Engineer: The target is a PX domain-containing protein from Bilateria, possibly just one domain of it: MATKAKQDKIWFFDVTDPQLHPNGFTIYRVTCKVFMINSPESLTETVVWKRYNDFKQLFKAMFSLHRALHRRDKFPEFAKPKVFGIFEESVIEERRQSALRLLRFISEQPHLSNSNVLRKFLEVVLYF

The starting design is a 67-residue minibinder: NLERMKRVVREFHRWVDEHTEVVALAMERALDKGEIDRAERLLEALNRASDGKLEEVLRELRRIRAQ

The predicted pose of the binder on its target:
Amino acid sequence: MATKAKQDKIWFFDVTDPQLHPNGFTIYRVTCKVFMINSPESLTETVVWKRYNDFKQLFKAMFSLHRALHRRDKFPEFAKPKVFGIFEESVIEERRQSALRLLRFISEQPHLSNSNVLRKFLEVVLYF
Amino acid sequence: NLERMKRVVREFHRWVDEHTEVVALAMERALDKGEIDRAERLLEALNRASDGKLEEVLRELRRIRAQ
């Protein structure tokens, strides 16, 4: 059995529409579209809302998985935690871009995109 | 017609990110095998996934195919 998974799903991510949640944190809209390369008519779309901590947990889990299997590929940096200024537009935008960059990297790595970590991240969580 | 379609496929992947390059290569492989319908279905899916950003590319492929 080959240890390298072939890419059979094509993932598209977007991170948009930061909003202030009533509990005092920013949430972002994550749009995920995916189709099977052998059945491109299967295109589906999922929309979930996530906060910085959700992206940070995704980053940690994916970094650990990536290190265990593919040490040669460069793993992207993620926006560092901050104590102050988390509602400044520049911080919100930096986190949005960092989340998008992380999700795009995951989409390019079959061992990450096929993982239960990504599947669980995309499960709907009600914030409203 | 086949070579013109291959040129269209090669040109669009300059405009998309790396993960869509996998689809572009799959389209080229399909065209190399004469599987034109599969190449079009892949482009259709990519166009829908990109919210229509590849509509002109899809139209050009269909125009060449109809010739």

Where do they meet?

Analyst: Every structure and binding effect here is computed rather than measured. The binder's second and third helices lie against the target's strand residues I10, F12 and F35, along with I37, P40 and L43. Charged target residues, including K33 and E108, accompany this hydrophobic patch.

Engineer: Is it true that F12->L + V22->E would leave binding unaffected?

Analyst: No, predicted binding rises, and this mutant becomes the running best. On helix 2, V22 rests against target I10, whereas E22 meets target Q7, a plausible partner for a polar side chain. Binder position 12, on helix 1, has no lasting target contact either way. Neither substitution can be credited alone.

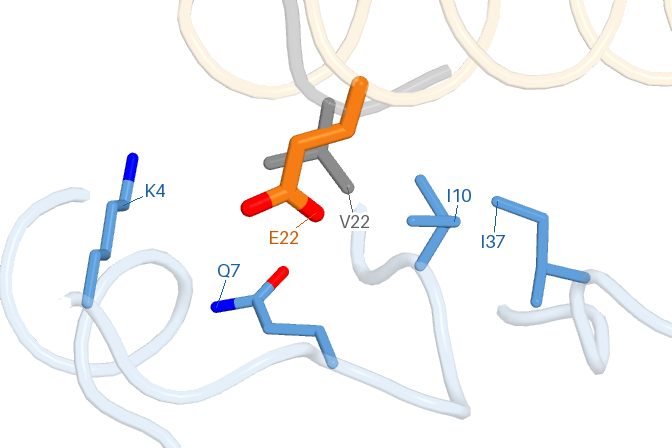
V22->E with the old side chain in gray, the new one in orange, and target K4, Q7, I10 and I37 in blue. Here and below, any dashes link polar atoms that lie close in one sampled model; the text counts only contacts that most of the models share.

Engineer: Compare the E21->K mutant with the running best: which binds more tightly?

Analyst: The mutant is predicted to, so K21 is carried forward. This reverses a charge on helix 2, but neither side chain steadily touches the target, so contacts don't explain the gain.

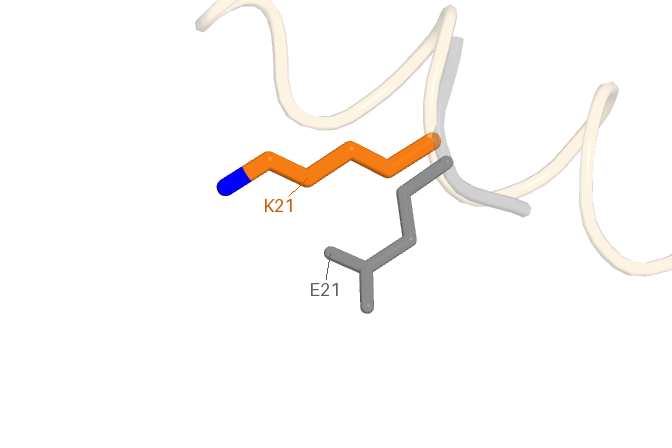
E21->K, with no target residue close enough to draw.

Engineer: Before I put E22->N + V23->M on the order sheet, does it hurt binding?

Analyst: Yes, predicted binding suffers badly. In the running best, E22 only grazes target Q7, I10 and I37, while V23 nestles against target I10 and F35. The mutant has no reliable bound arrangement. Methionine may be too long for valine's space, though the two substitutions aren't separated.

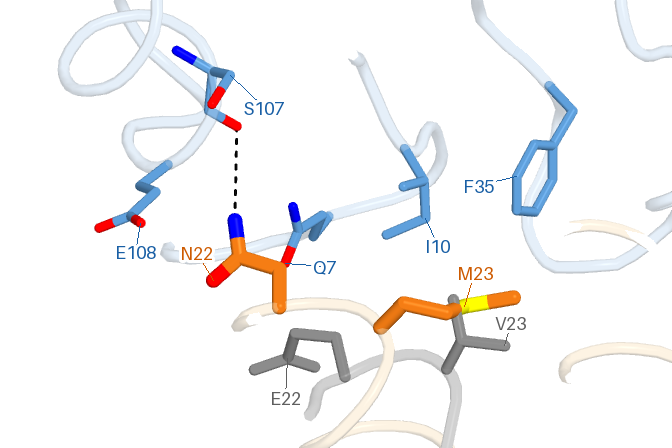
E22->N + V23->M with target Q7, I10, F35, S107 and E108.

Engineer: Would A45->L leave binding as it is?

Analyst: No, binding is expected to drop sharply. A45, on helix 3, sets its methyl group against target F35 and P40. With leucine, the binder can't be placed with confidence, which suggests there is little room to spare.

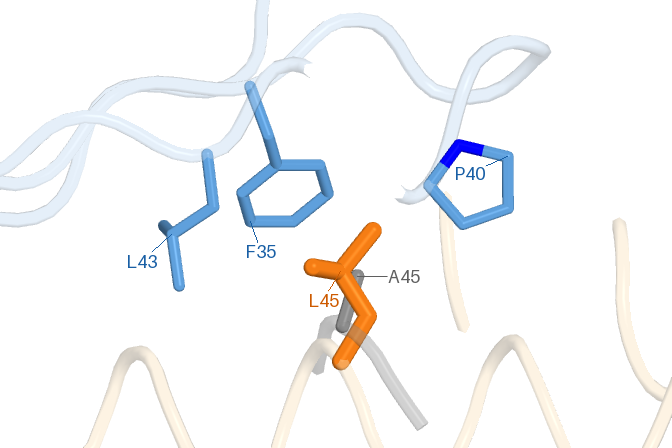
A45->L with target F35, P40 and L43.

Engineer: Which binds more tightly, R41->V or the running best?

Analyst: The running best, by a wide predicted margin. R41, on helix 3, forms a salt bridge with target E41. Valine has neither the charge nor the reach for that, which may be why no dependable complex emerges.

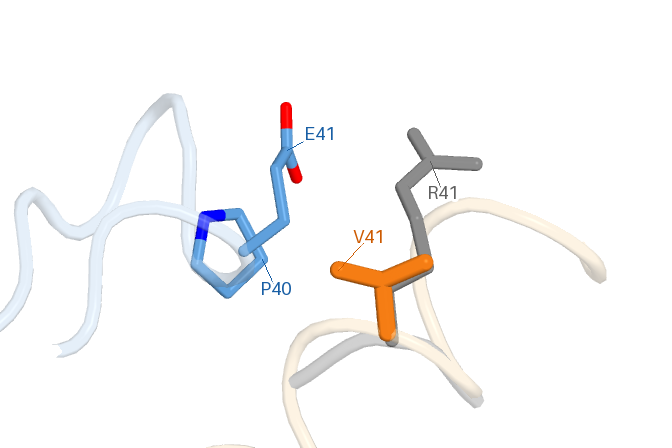
R41->V laid onto the earlier design's pose, with target P40 and E41.

Engineer: Does A45->K + L46->F + R48->I + D51->K hurt binding?

Analyst: Yes, modelled binding suffers greatly, and the binder's placement becomes uncertain. Beforehand, on helix 3, A45 touches target F35 and P40, L46 touches target F12, and R48 lies against target L43 and makes a backbone hydrogen bond to target K33. The binder's loop residue D51 forms a salt bridge with that same lysine. Crowding and a reversed charge could both contribute, but the blame can't be apportioned.

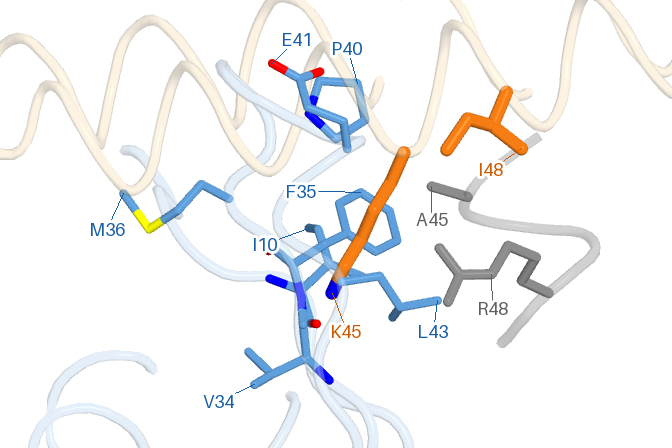
A45->K + R48->I laid onto the earlier design's pose, with target residues including F35, P40 and L43.

Engineer: Is it true that H19->D would make no difference?

Analyst: No, predicted binding drops. H19, on helix 2, hydrogen-bonds to the backbone of target W11 and leans on target S107 and E108. D19 instead touches target F12 and hydrogen-bonds to S107, while binder V23 loses target F35. The lost backbone bond and a negative charge near E108 are plausible costs.

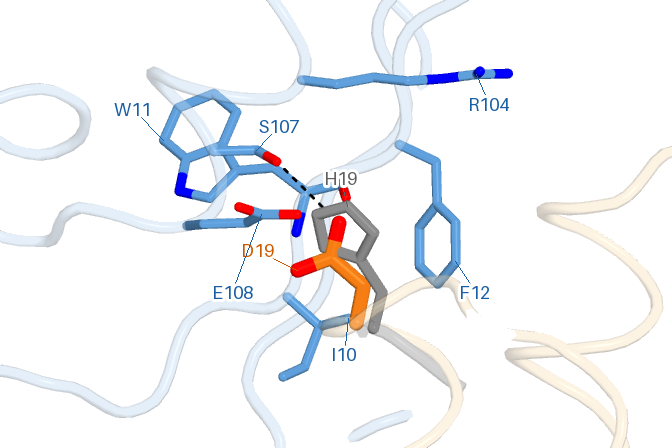
H19->D with target I10, W11, F12, R104, S107 and E108.

Engineer: How does A45->I compare with the running best?

Analyst: The running best is predicted to bind far more tightly. Alanine's fit against target F35 and P40 gives way to an uncertain placement. Isoleucine, like leucine, suits those partners chemically, so size is the likely problem.

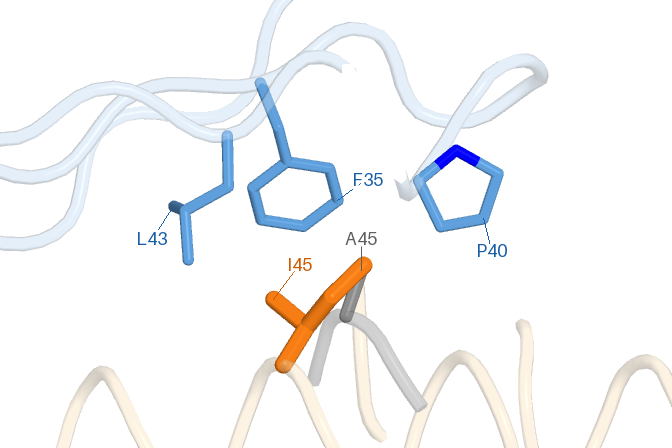
A45->I with target F35, P40 and L43.

Engineer: Before I order V23->K, does it hurt binding?

Analyst: Yes, the computed loss is large, with no convincing bound structure. Valine's partners, target I10 and F35, are hydrophobic and would offer a buried charge little compensation. Together with the methionine-containing mutant, this suggests the position prefers something compact as well as nonpolar.

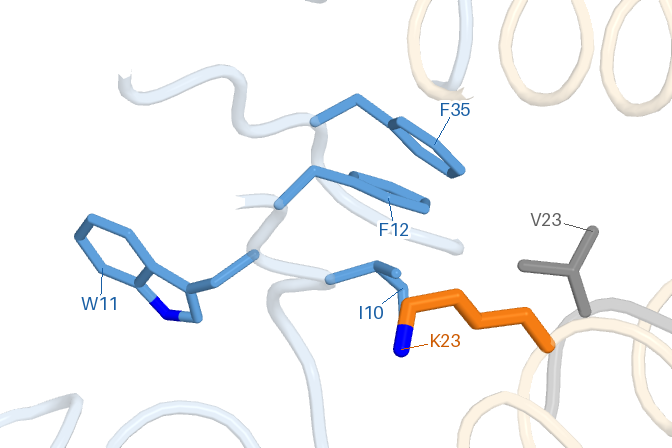
V23->K laid onto the earlier design's pose, with target I10, W11, F12 and F35.

Engineer: Would binding be unaffected by K6->L?

Analyst: No, it is predicted to fall steeply. K6, on helix 1, has no persistent target contact, yet the mutant can't be reliably positioned. The contacts leave this unexplained.

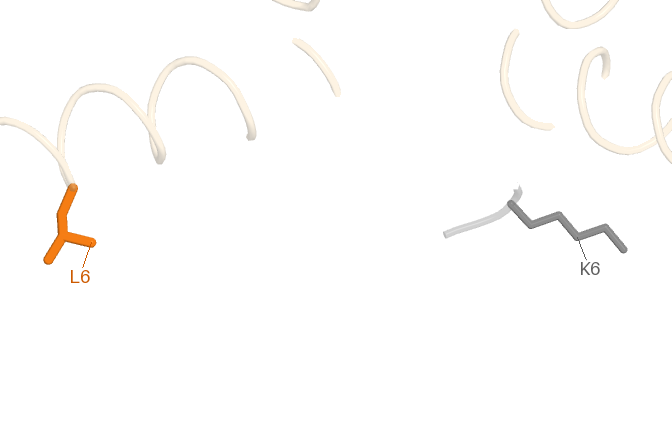
K6->L laid onto the earlier design's pose, with no target residue close enough to draw.

Engineer: Between H19->Q and the running best, which binds more tightly?

Analyst: The mutant, by prediction, and it becomes the running best. Glutamine keeps histidine's hydrogen bond to the target's W11 backbone and adds one to the S107 backbone. It leaves target E108 and lies against I10, W11, F12 and S107. Its flexible, neutral side chain may reach what the shorter, charged aspartate cannot. Elsewhere, binder R38 gains a hydrogen bond to target N38, and binder R48 loses its backbone bond to target K33.

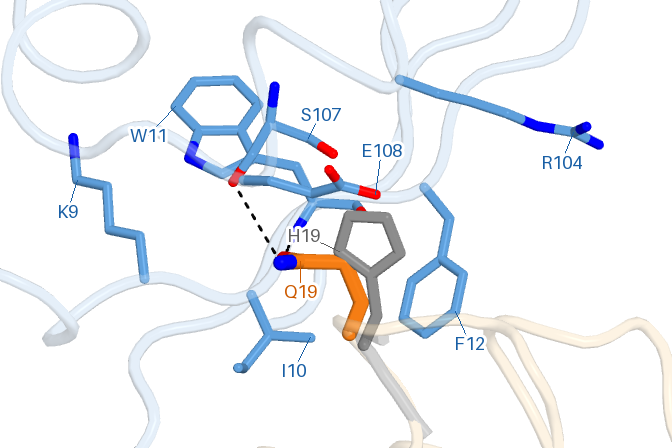
H19->Q with target residues including I10, W11, F12 and S107.

Engineer: Would H13->E + Q19->M + T20->V + R38->F cost me any binding?

Analyst: No, it is predicted to help, and all four are carried forward. M19 gives up glutamine's hydrogen bonds but still covers target I10, W11 and F12, and touches E108 in place of S107. On helix 3, F38 trades arginine's hydrogen bonds with target N38 and the I37 backbone for packing against N38 and P40. Binder position 20 only brushes target F12 either way, position 13 on helix 1 makes no steady contact, and binder E22 settles against target Q7. Nonpolar packing may repay the lost bonds, but no substitution is isolated.

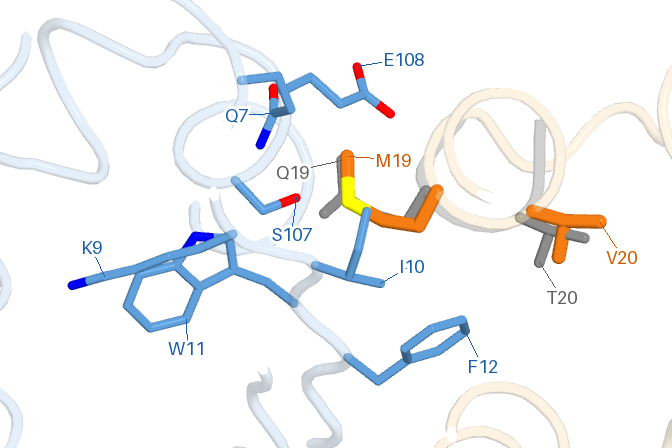
Q19->M + T20->V with target residues including I10, W11, F12 and E108.

Engineer: Is it true that S50->R would leave binding unchanged?

Analyst: No, expected binding drops a long way. S50, on helix 3, sits against target F12, and with arginine there is no trustworthy docked arrangement. A long, charged side chain probably can't be accommodated beside that ring.

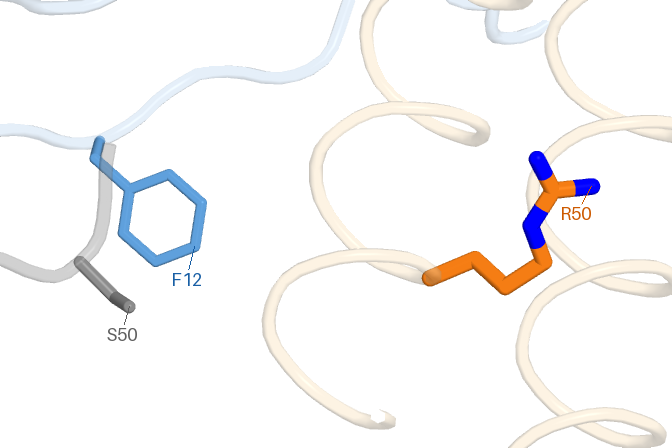
S50->R laid onto the earlier design's pose, with target F12.

Engineer: Compare L42->F with the running best: which holds the target more tightly?

Analyst: The running best, and the predicted gap is large. L42, on helix 3, fits against target I37 and P40, while the mutant's placement is unresolved. A rigid ring may be too bulky there.

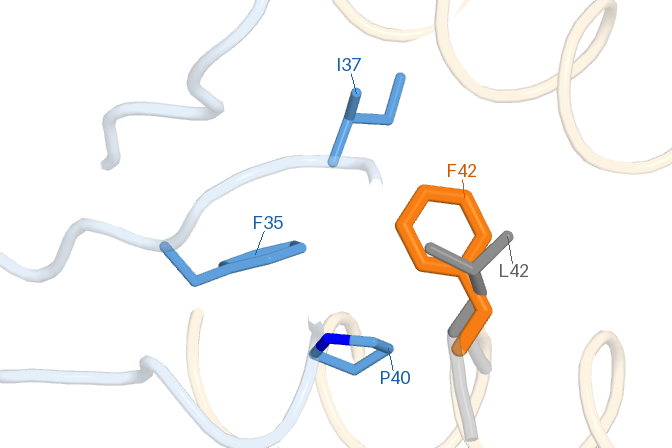
L42->F with target F35, I37 and P40.

Engineer: Before E18->R goes on the order sheet, does it hurt binding?

Analyst: No, it is predicted to be essentially neutral, so E18 stays. Both side chains rest against target E108 from helix 2. Opposite charges might seem attractive, but no salt bridge appears, suggesting that charge matters little here.

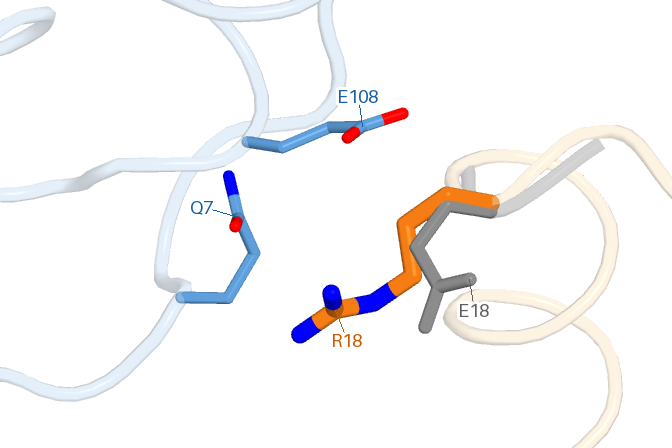
E18->R with target Q7 and E108.

Engineer: Would L42->Y leave binding unaffected?

Analyst: No, modelled binding falls heavily. Leucine's contacts with target I37 and P40 give way to no well-defined complex. Tyrosine and phenylalanine fare alike, which points to the ring more than the hydroxyl.

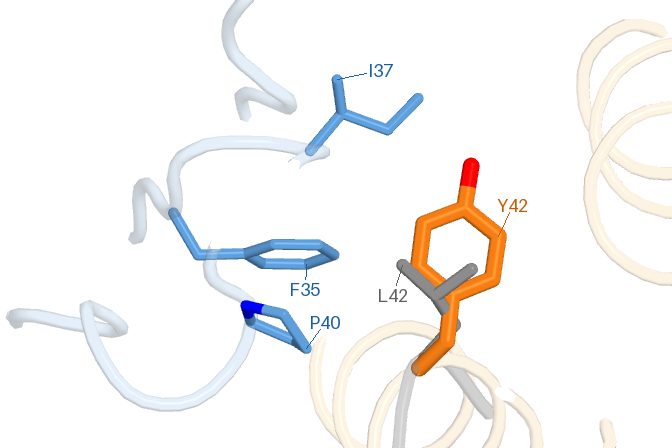
L42->Y laid onto the earlier design's pose, with target F35, I37 and P40.

Engineer: Which design comes out best overall?

Analyst: The one carrying F12->L + H13->E + H19->M + T20->V + E21->K + V22->E + R38->F. It is predicted to bind far better than the start, with a confidently modelled interface. Its sequence is: NLERMKRVVRELERWVDEMVKEVALAMERALDKGEIDFAERLLEALNRASDGKLEEVLRELRRIRAQ

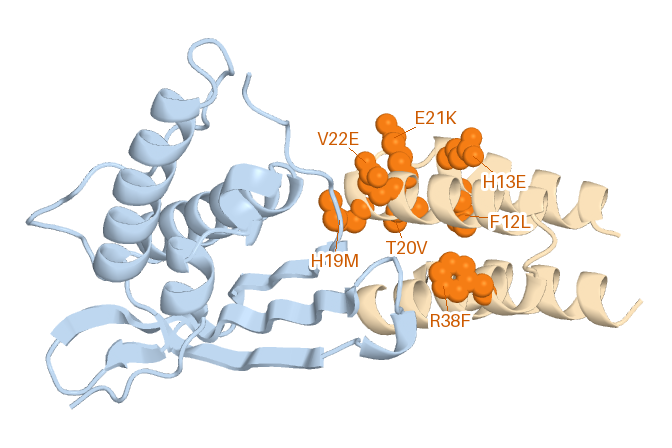
The final complex, with the target in pale blue, the binder in pale orange, and side chains that differ from the start as orange spheres.

Engineer: So what does this target want from a binder?

Analyst: The predictions favor closely fitted, mostly nonpolar cover for its hydrophobic patch. On helix 2, that means a compact V23 against target I10, and a flexible, uncharged residue at 19 along target I10, W11 and F12. Glutamine helps there by itself, while methionine, like F38, is supported only as part of a group.

On helix 3, they favor leucine at 42 against target I37 and P40, a small A45 against target F35 and P40, a small S50 beside target F12, and R41 paired with target E41. Binder A26, L46, R48 and A49 complete the packing, and D51 pairs with target K33, though none of these is changed alone.

They disfavor aspartate at 19, lysine at 23, valine at 41, aromatic rings at 42, bulk at 45 and arginine at 50. They also favor lysines at binder positions 6 and 21, so a residue without a steady target contact shouldn't be assumed free to change.